The binder covered a largely hydrophobic helix of the target, an MxaD family protein from Mycolicibacterium, together with the loops and strand residues beside it. Arginines at one end of this helix gave the surface a positively charged edge.

Target sequence: MRLNDPVADIRRSRAIAADPQKIWDVLADFGAISSWADVIDHSCLLDHGAAGGTVGTSRRVQLGRTTLVERITDFDPPHTLAYDVEGLPPLVRRLHNSWTLRPIARGLTEVTLTSAVTVGSNPLQRIAERVFVRVSATRLDRLLACLARELEGHCV

Starting minibinder, 88 residues: DLDFYERLFELLFRLLRRAKNDTAEFIFSLLNEDIDFELSDELRRLRRRQRRDGDSGRDDERIRRIERIFDFRDSAFSEYLRARRARR

In silico complex, binder last:
């Protein structure tokens, strides 16, 4: 199970005041991410009727000038949702994102978002890795904050 | 921080003017996404505060720095496209 070791990864976590199933229902509505993640301009499901399962379901995500396609690789309710990003330059061998939910207490869940990139070997690889980690850390934190607002959203 | 964007765009601009560089293009695309969301939101917030509360030296300086980063990104992207056409 070690086919695509990431060259660089970044992991961010946040405790969210909700049970895992409630958080899962938001994440599992795969095409609707733009409804709660304000950094995403548009999203929609591209469901291609993959053979018999949720793995292989994809979504289109618009981030400013960038359009991404993300395809589910792991679907383990209510614990793990993971997907690969497609349409990246050939130099990017894989960009993989994973959400994991771990109950801390009733009504409190630790949500971890991990993003990992595999970049082909080249003189700028270490700079690319550093920038990926820096830019991704901000994005992951923002996504976690948006998710928390969606689930804790009855606020004063 | 704004220094992160300023330094990295300058490096990328230099590299991309000299030759095609797939890794520099990837790094450039990551930064563009970050700019389109992070700095645009901050610029909007600063300008809204300026209209509400009047000018502030600190806010004016920050606005100018952000606008220079956008200008630099747009200039670097234009130079990149010209360089690609010239190599055809």
């Amino acid at each position: 199970m070690r086919l695509n070791d990431p060259v660089a990864d970044i992991r961010r976590s946040r405790a969210i005041a909700a049970d895992p199933q409630k958080i899962w229902d938001v994440l599992a509505d795969f095409g609707a991410i733009s409804s709660w993640a304000d950094v995403i301009d548009h999203s929609c499901l591209l469901d291609h009727g993959a053979a018999g399962g949720t793995v292989g379901t994809s979504r289109r995500v618009q981030l400013g000038r960038t359009t991404l396609v993300e395809r589910i690789t792991d679907f383990d309710p209510p614990h793990t949702l993971a997907y690969d990003v497609e349409g990246l330059p050939p130099l990017v061998r894989r960009l993989h994102n994973s959400w994991t939910l771990r109950p801390i207490a009733r009504g409190l869940t630790e949500v971890t978002l991990t993003s990992a990139v595999t970049v082909g070997s080249n003189p700028l690889q270490r700079i690319a890795e550093r920038v990926f980690v820096r830019v991704s850390a901000t994005r992951l934190d923002r996504l976690l904050a948006c998710l928390a607002r969606e689930l804790e959203g009855h606020c004063v | 921080d704004l220094d992160f964007y300023e330094r990295l765009f300058e490096l990328l601009f230099r590299l991309l003017r000299r030759a095609k560089n797939d890794t520099a293009e990837f790094i450039f695309s990551l930064l563009n996404e970050d700019i389109d969301f992070e700095l645009s939101d901050e610029l909007r917030r600063l300008r809204r505060r300026q209209r509400r509360d009047g000018d502030s030296g600190r806010d004016d300086e920050r606005i100018r720095r952000i606008e220079r980063i956008f200008d630099f990104r747009d200039s670097a992207f234009s130079e990149y496209l010209r360089a690609r056409r010239a190599r055809r």

Every structure and binding change described here was computed, and none was measured. Each step was compared with the baseline, the best design up to that point.

At the start, the binder's first helix laid Phe4, Leu8 and Leu15 along the target helix, between target Leu124 and Val135. Its second helix added Thr23, Phe26, Ile27, Leu30 and Leu31 to the nonpolar contact. Farther along, binder Glu33, Glu38 and Asp41 formed salt bridges with target Arg139 and Arg142.

The first step was F77E, and predicted affinity increased. Position 77, in the binder's third helix, had no steady contact with the target as either phenylalanine or glutamate. Elsewhere, binder Thr23 left target Asn122 and settled against Gln125, while binder Glu33 lost its hydrogen bond to target Thr66. The effect was presumably indirect, and the contacts did not explain it. The mutation entered the baseline.

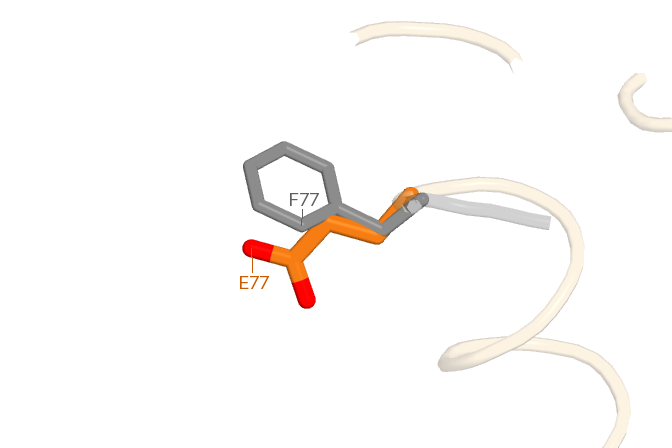
F77E, with no target residue near enough to draw; in the close-ups the old side chain is gray, the new one orange and target residues blue. In every panel, a dashed line is a polar contact in that particular model; some don't hold up in repeat predictions, and the text doesn't count them.

With A24I, computed binding went down sharply. Ala24, in the second helix, had only grazed target Leu124, and the isoleucine variant could not be placed on the target with confidence. A bulky, β-branched side chain may have crowded a spot with room only for a small one. Ala24 stayed.

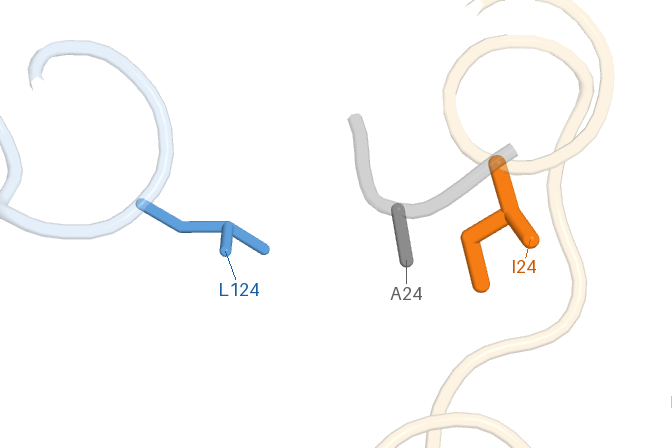
A24I laid onto the earlier design's pose, with target Leu124.

D1E was predicted to be tolerated, leaving binding about the same. Both acids, at the binder's N-terminus, made only glancing contact with target Arg134, so the extra methylene seemed to offer no useful reach. The baseline kept Asp1.

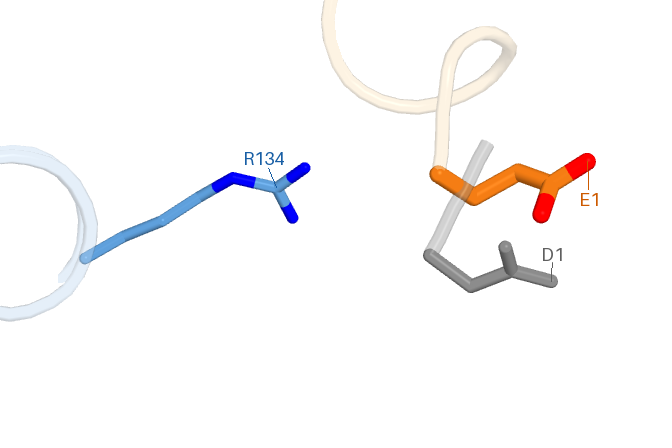
D1E beside target Arg134.

A76L raised predicted affinity. Neither alanine nor leucine at this third-helix position held a contact with the target. However, binder Leu8 gained packing on target Val131, Phe37 on Arg139 and Glu38 on Thr138, while binder Ile27 lost target Ile127. Leucine may have filled space between the binder's own helices and adjusted how they met the target. It was carried forward.

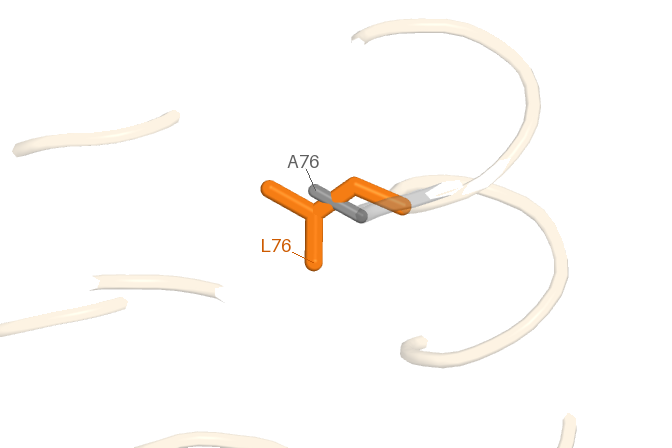
A76L, with no target residue close enough to be drawn.

Next came L11V, which was predicted to be very damaging. Leu11, in the first helix, had lightly brushed target Leu124 and Ile127, whereas valine made no steady contact. Binder Phe26 also lost target Leu91 and Ala128, and Thr23 traded Gln125 for Asn122. Valine is shorter and less suited to a helix, and either property could have loosened the neighboring packing. Leucine was retained.

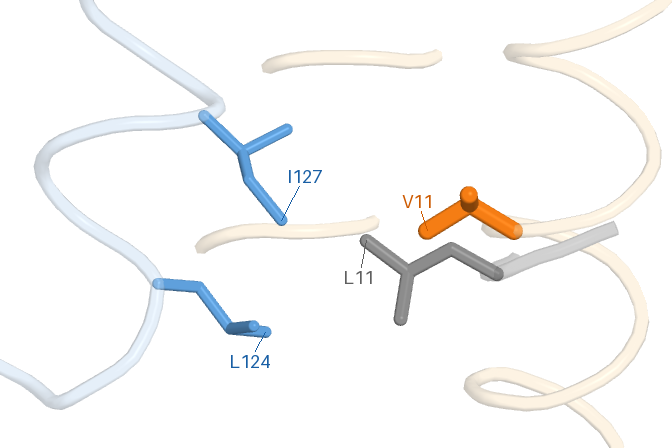
L11V with target Leu124 and Ile127.

Computed binding fell steeply for L31I/F37A. In the second helix, Leu31 had rested on target Val131, and Phe37 on target Val39 and Arg139. The double mutant had no reliable predicted placement. Removing an aromatic ring and moving a branch closer to the backbone could each have spoiled the fit, but their effects could not be separated. Neither was kept.

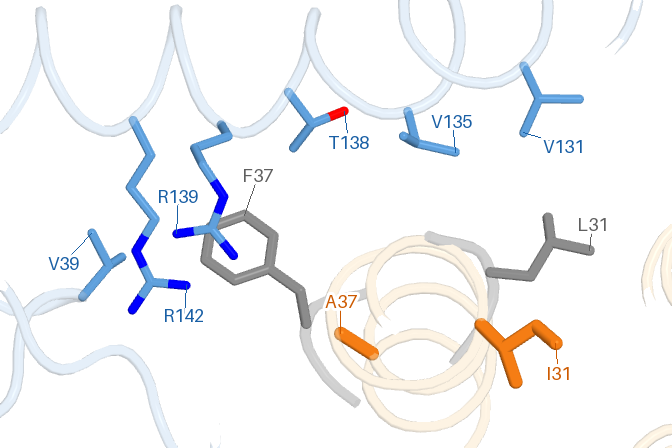
L31I/F37A laid onto the earlier design's pose, with target Val39, Val131, Val135, Thr138, Arg139 and Arg142.

L8E brought a large decrease in predicted affinity. Leu8 had packed on target Val131, and glutamate held no steady contact in its place. Binder Phe26 also lost target Leu91, and Leu30 lost Val135. A carboxylate is costly to bury against nonpolar side chains, which probably accounted for the result. The baseline was unchanged.

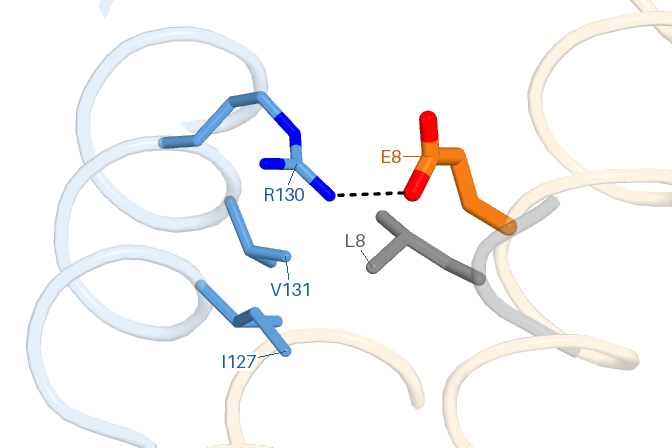
L8E with target Ile127, Arg130 and Val131.

At the next step, D22P, computed binding went down. Asp22, near the start of the second helix, had lain against target Leu91, which proline scarcely reached. Binder Thr23 moved from target Gln125 to Asn122, and Ile27 and Leu30 lost Leu124 and Val135, respectively. Proline restricts the backbone and lacks an amide hydrogen, so it may have altered this end of the helix. Asp22 remained.

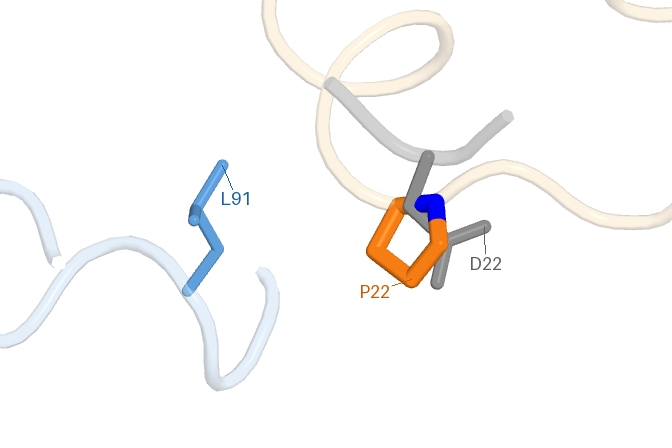
D22P next to target Leu91.

The pair L8A/R45A was predicted to be advantageous. Ala8 still packed on target Val131, while position 45, in the second helix, had no steady target contact before or after. The binder shifted: its Leu11 now met target Ile127 and its Leu12 met Ala128 and Val131, as Ile27 and Leu30 withdrew from Val131. A smaller residue at position 8 may have let the first helix settle closer, and removing an arginine may have suited the positively charged target edge. Neither mutation could be credited alone, although the result suggested that glutamate's problem at position 8 had been its charge more than the loss of leucine. Both joined the baseline.

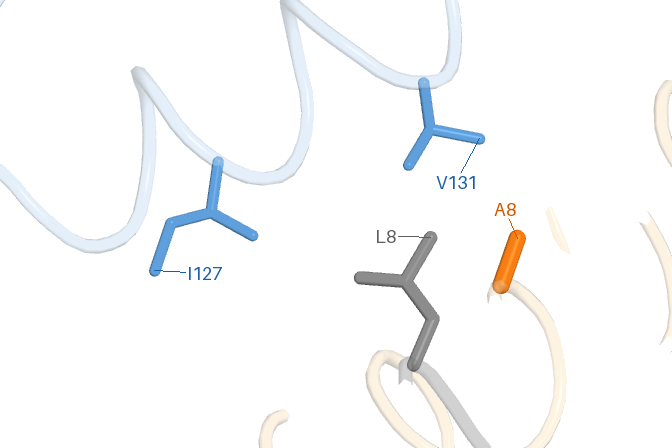
L8A with target Ile127 and Val131.

D22P was then tried on this baseline, and predicted affinity decreased greatly. Proline again made only faint contact with target Leu91, where aspartate had packed, and binder Thr23 again engaged target Asn122. This time the pose shifted, and binder Ala8 and Leu12 came off target Val131. The larger penalty may have reflected the loss of the new first-helix packing. The mutation was discarded.

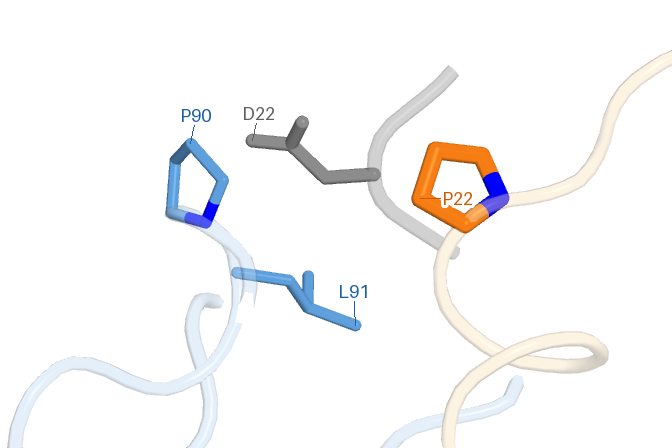
D22P with target Pro90 and Leu91.

Computed binding went up with A83E. This third-helix position made no steady contact with the target in either form. Binder Phe4 gained target Val135 and Leu15 gained Ala128, while Ala8 lost Val131, Leu12 lost Ala128 and Phe26 lost Pro89. Added negative charge might have complemented the target's arginines at a distance, but the exchange of contacts gave no clear explanation. Glu83 became part of the baseline.

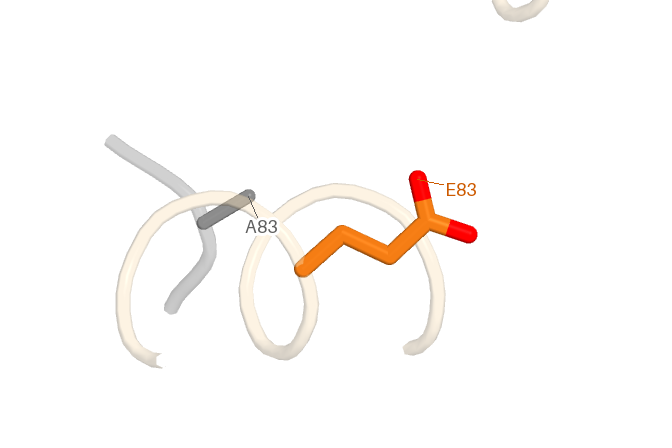
A83E, with no target residue within drawing distance.

L11A lowered predicted affinity substantially. Leu11 by now packed on target Ile127, which alanine could only skim. Binder Ala8 and Leu12 regained contacts, but Phe4 lost target Val135, Leu15 lost Ala128 and Thr23 lost its hydrogen bond to Gln125. Alanine favors helices, so the two substitutions at position 11 together pointed to side-chain reach as the likely requirement. Leu11 was kept.

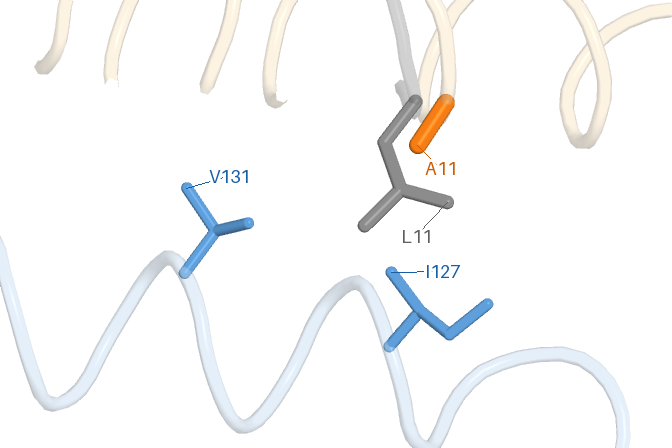
L11A with target Ile127 and Val131.

For T23S, computed binding dropped heavily. Thr23 had both packed on target Gln125 and hydrogen-bonded to it. Serine lay against target Leu91 instead, and binder Phe26 lost target Val119. Since serine keeps the hydroxyl, threonine's methyl group probably helped to hold it in position. The baseline retained threonine.

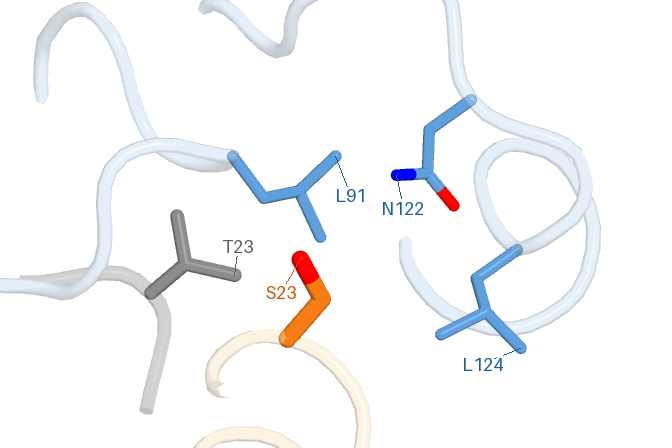
T23S with target Leu91, Asn122 and Leu124.

D22P/E38K was predicted to be highly damaging. Proline once more weakened the contact with target Leu91. Glu38, in the second helix, had formed salt bridges with target Arg139 and Arg142, whereas lysine merely grazed Arg134, Val135 and Thr138. The binder shifted, and its Leu11, Leu12 and Leu15 lost contacts along the target helix. Charge reversal beside arginines was a plausible liability, but D22P had already lowered computed binding alone, so the share due to lysine was unknown. Both were dropped.

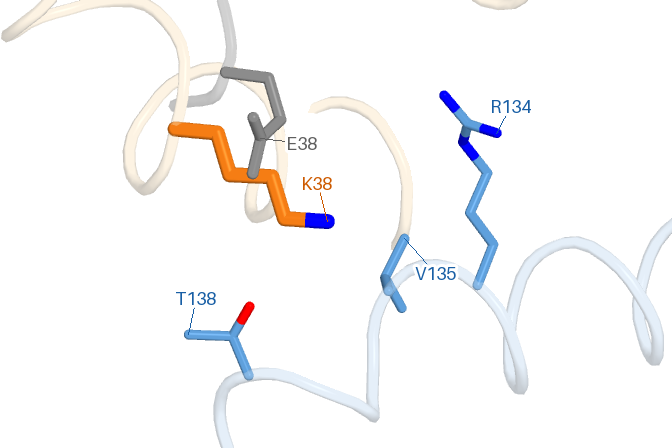
E38K with target Arg134, Val135 and Thr138.

E33S produced a large fall in predicted affinity. Glu33, in the second helix, had hydrogen-bonded to target Thr66, and serine did so too. Binder Asn32 gained a hydrogen bond to target Arg65, but Phe4 lost Val131 and Val135, and Leu15 lost Ala128. Reaching Thr66 with a shorter side chain may have tilted the binder, or the missing charge may have mattered; the local contact alone did not explain the outcome. Glu33 stayed.

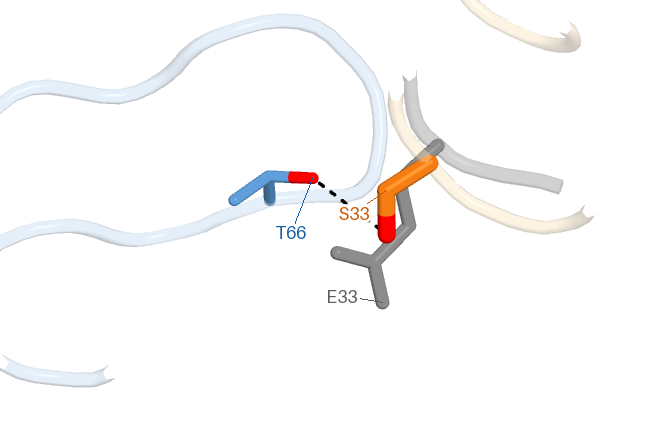
E33S with target Thr66.

The best design overall carried L8A/R45A/A76L/F77E/A83E. Its predicted binding was far better than that of the starting design, and its interface was modelled with confidence.

Final sequence: DLDFYERAFELLFRLLRRAKNDTAEFIFSLLNEDIDFELSDELRALRRRQRRDGDSGRDDERIRRIERIFDFRDSLESEYLRERRARR

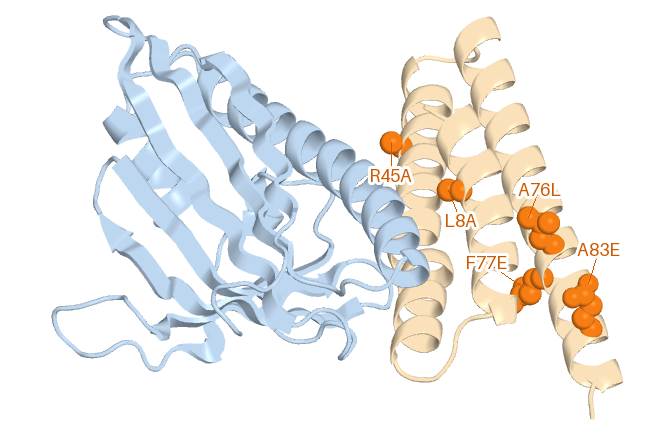
The final complex, with the target pale blue, the binder pale orange and side chains that differ from the start as orange spheres.

The predictions favored a continuous nonpolar face against the target helix, supplied by binder Phe4, Leu11, Leu12, Leu15, Leu30 and Ile35, with leucine's length preferred at position 11. Binder Phe26 bridged target Leu91, Val92, Val119, Ala128 and Phe132, and Phe37 covered Val39, Leu63 and Gly64. Threonine at binder position 23 suited target Gln125, and glutamate at 33 suited Thr66. Binder Asp34, Glu38 and Asp41 provided acidic partners for target Arg139 and Arg142. Many of these roles rested on modelled contacts alone, without an isolated mutation.

Away from the interface, the predictions favored Leu76, Glu77 and Glu83, along with Ala45 in combination with Ala8 at the contact face. They disfavored glutamate at binder position 8, proline at 22, a bulky branched residue at 24, and shorter side chains at 11, 23 and 33, even where a hydrogen-bonding group remained.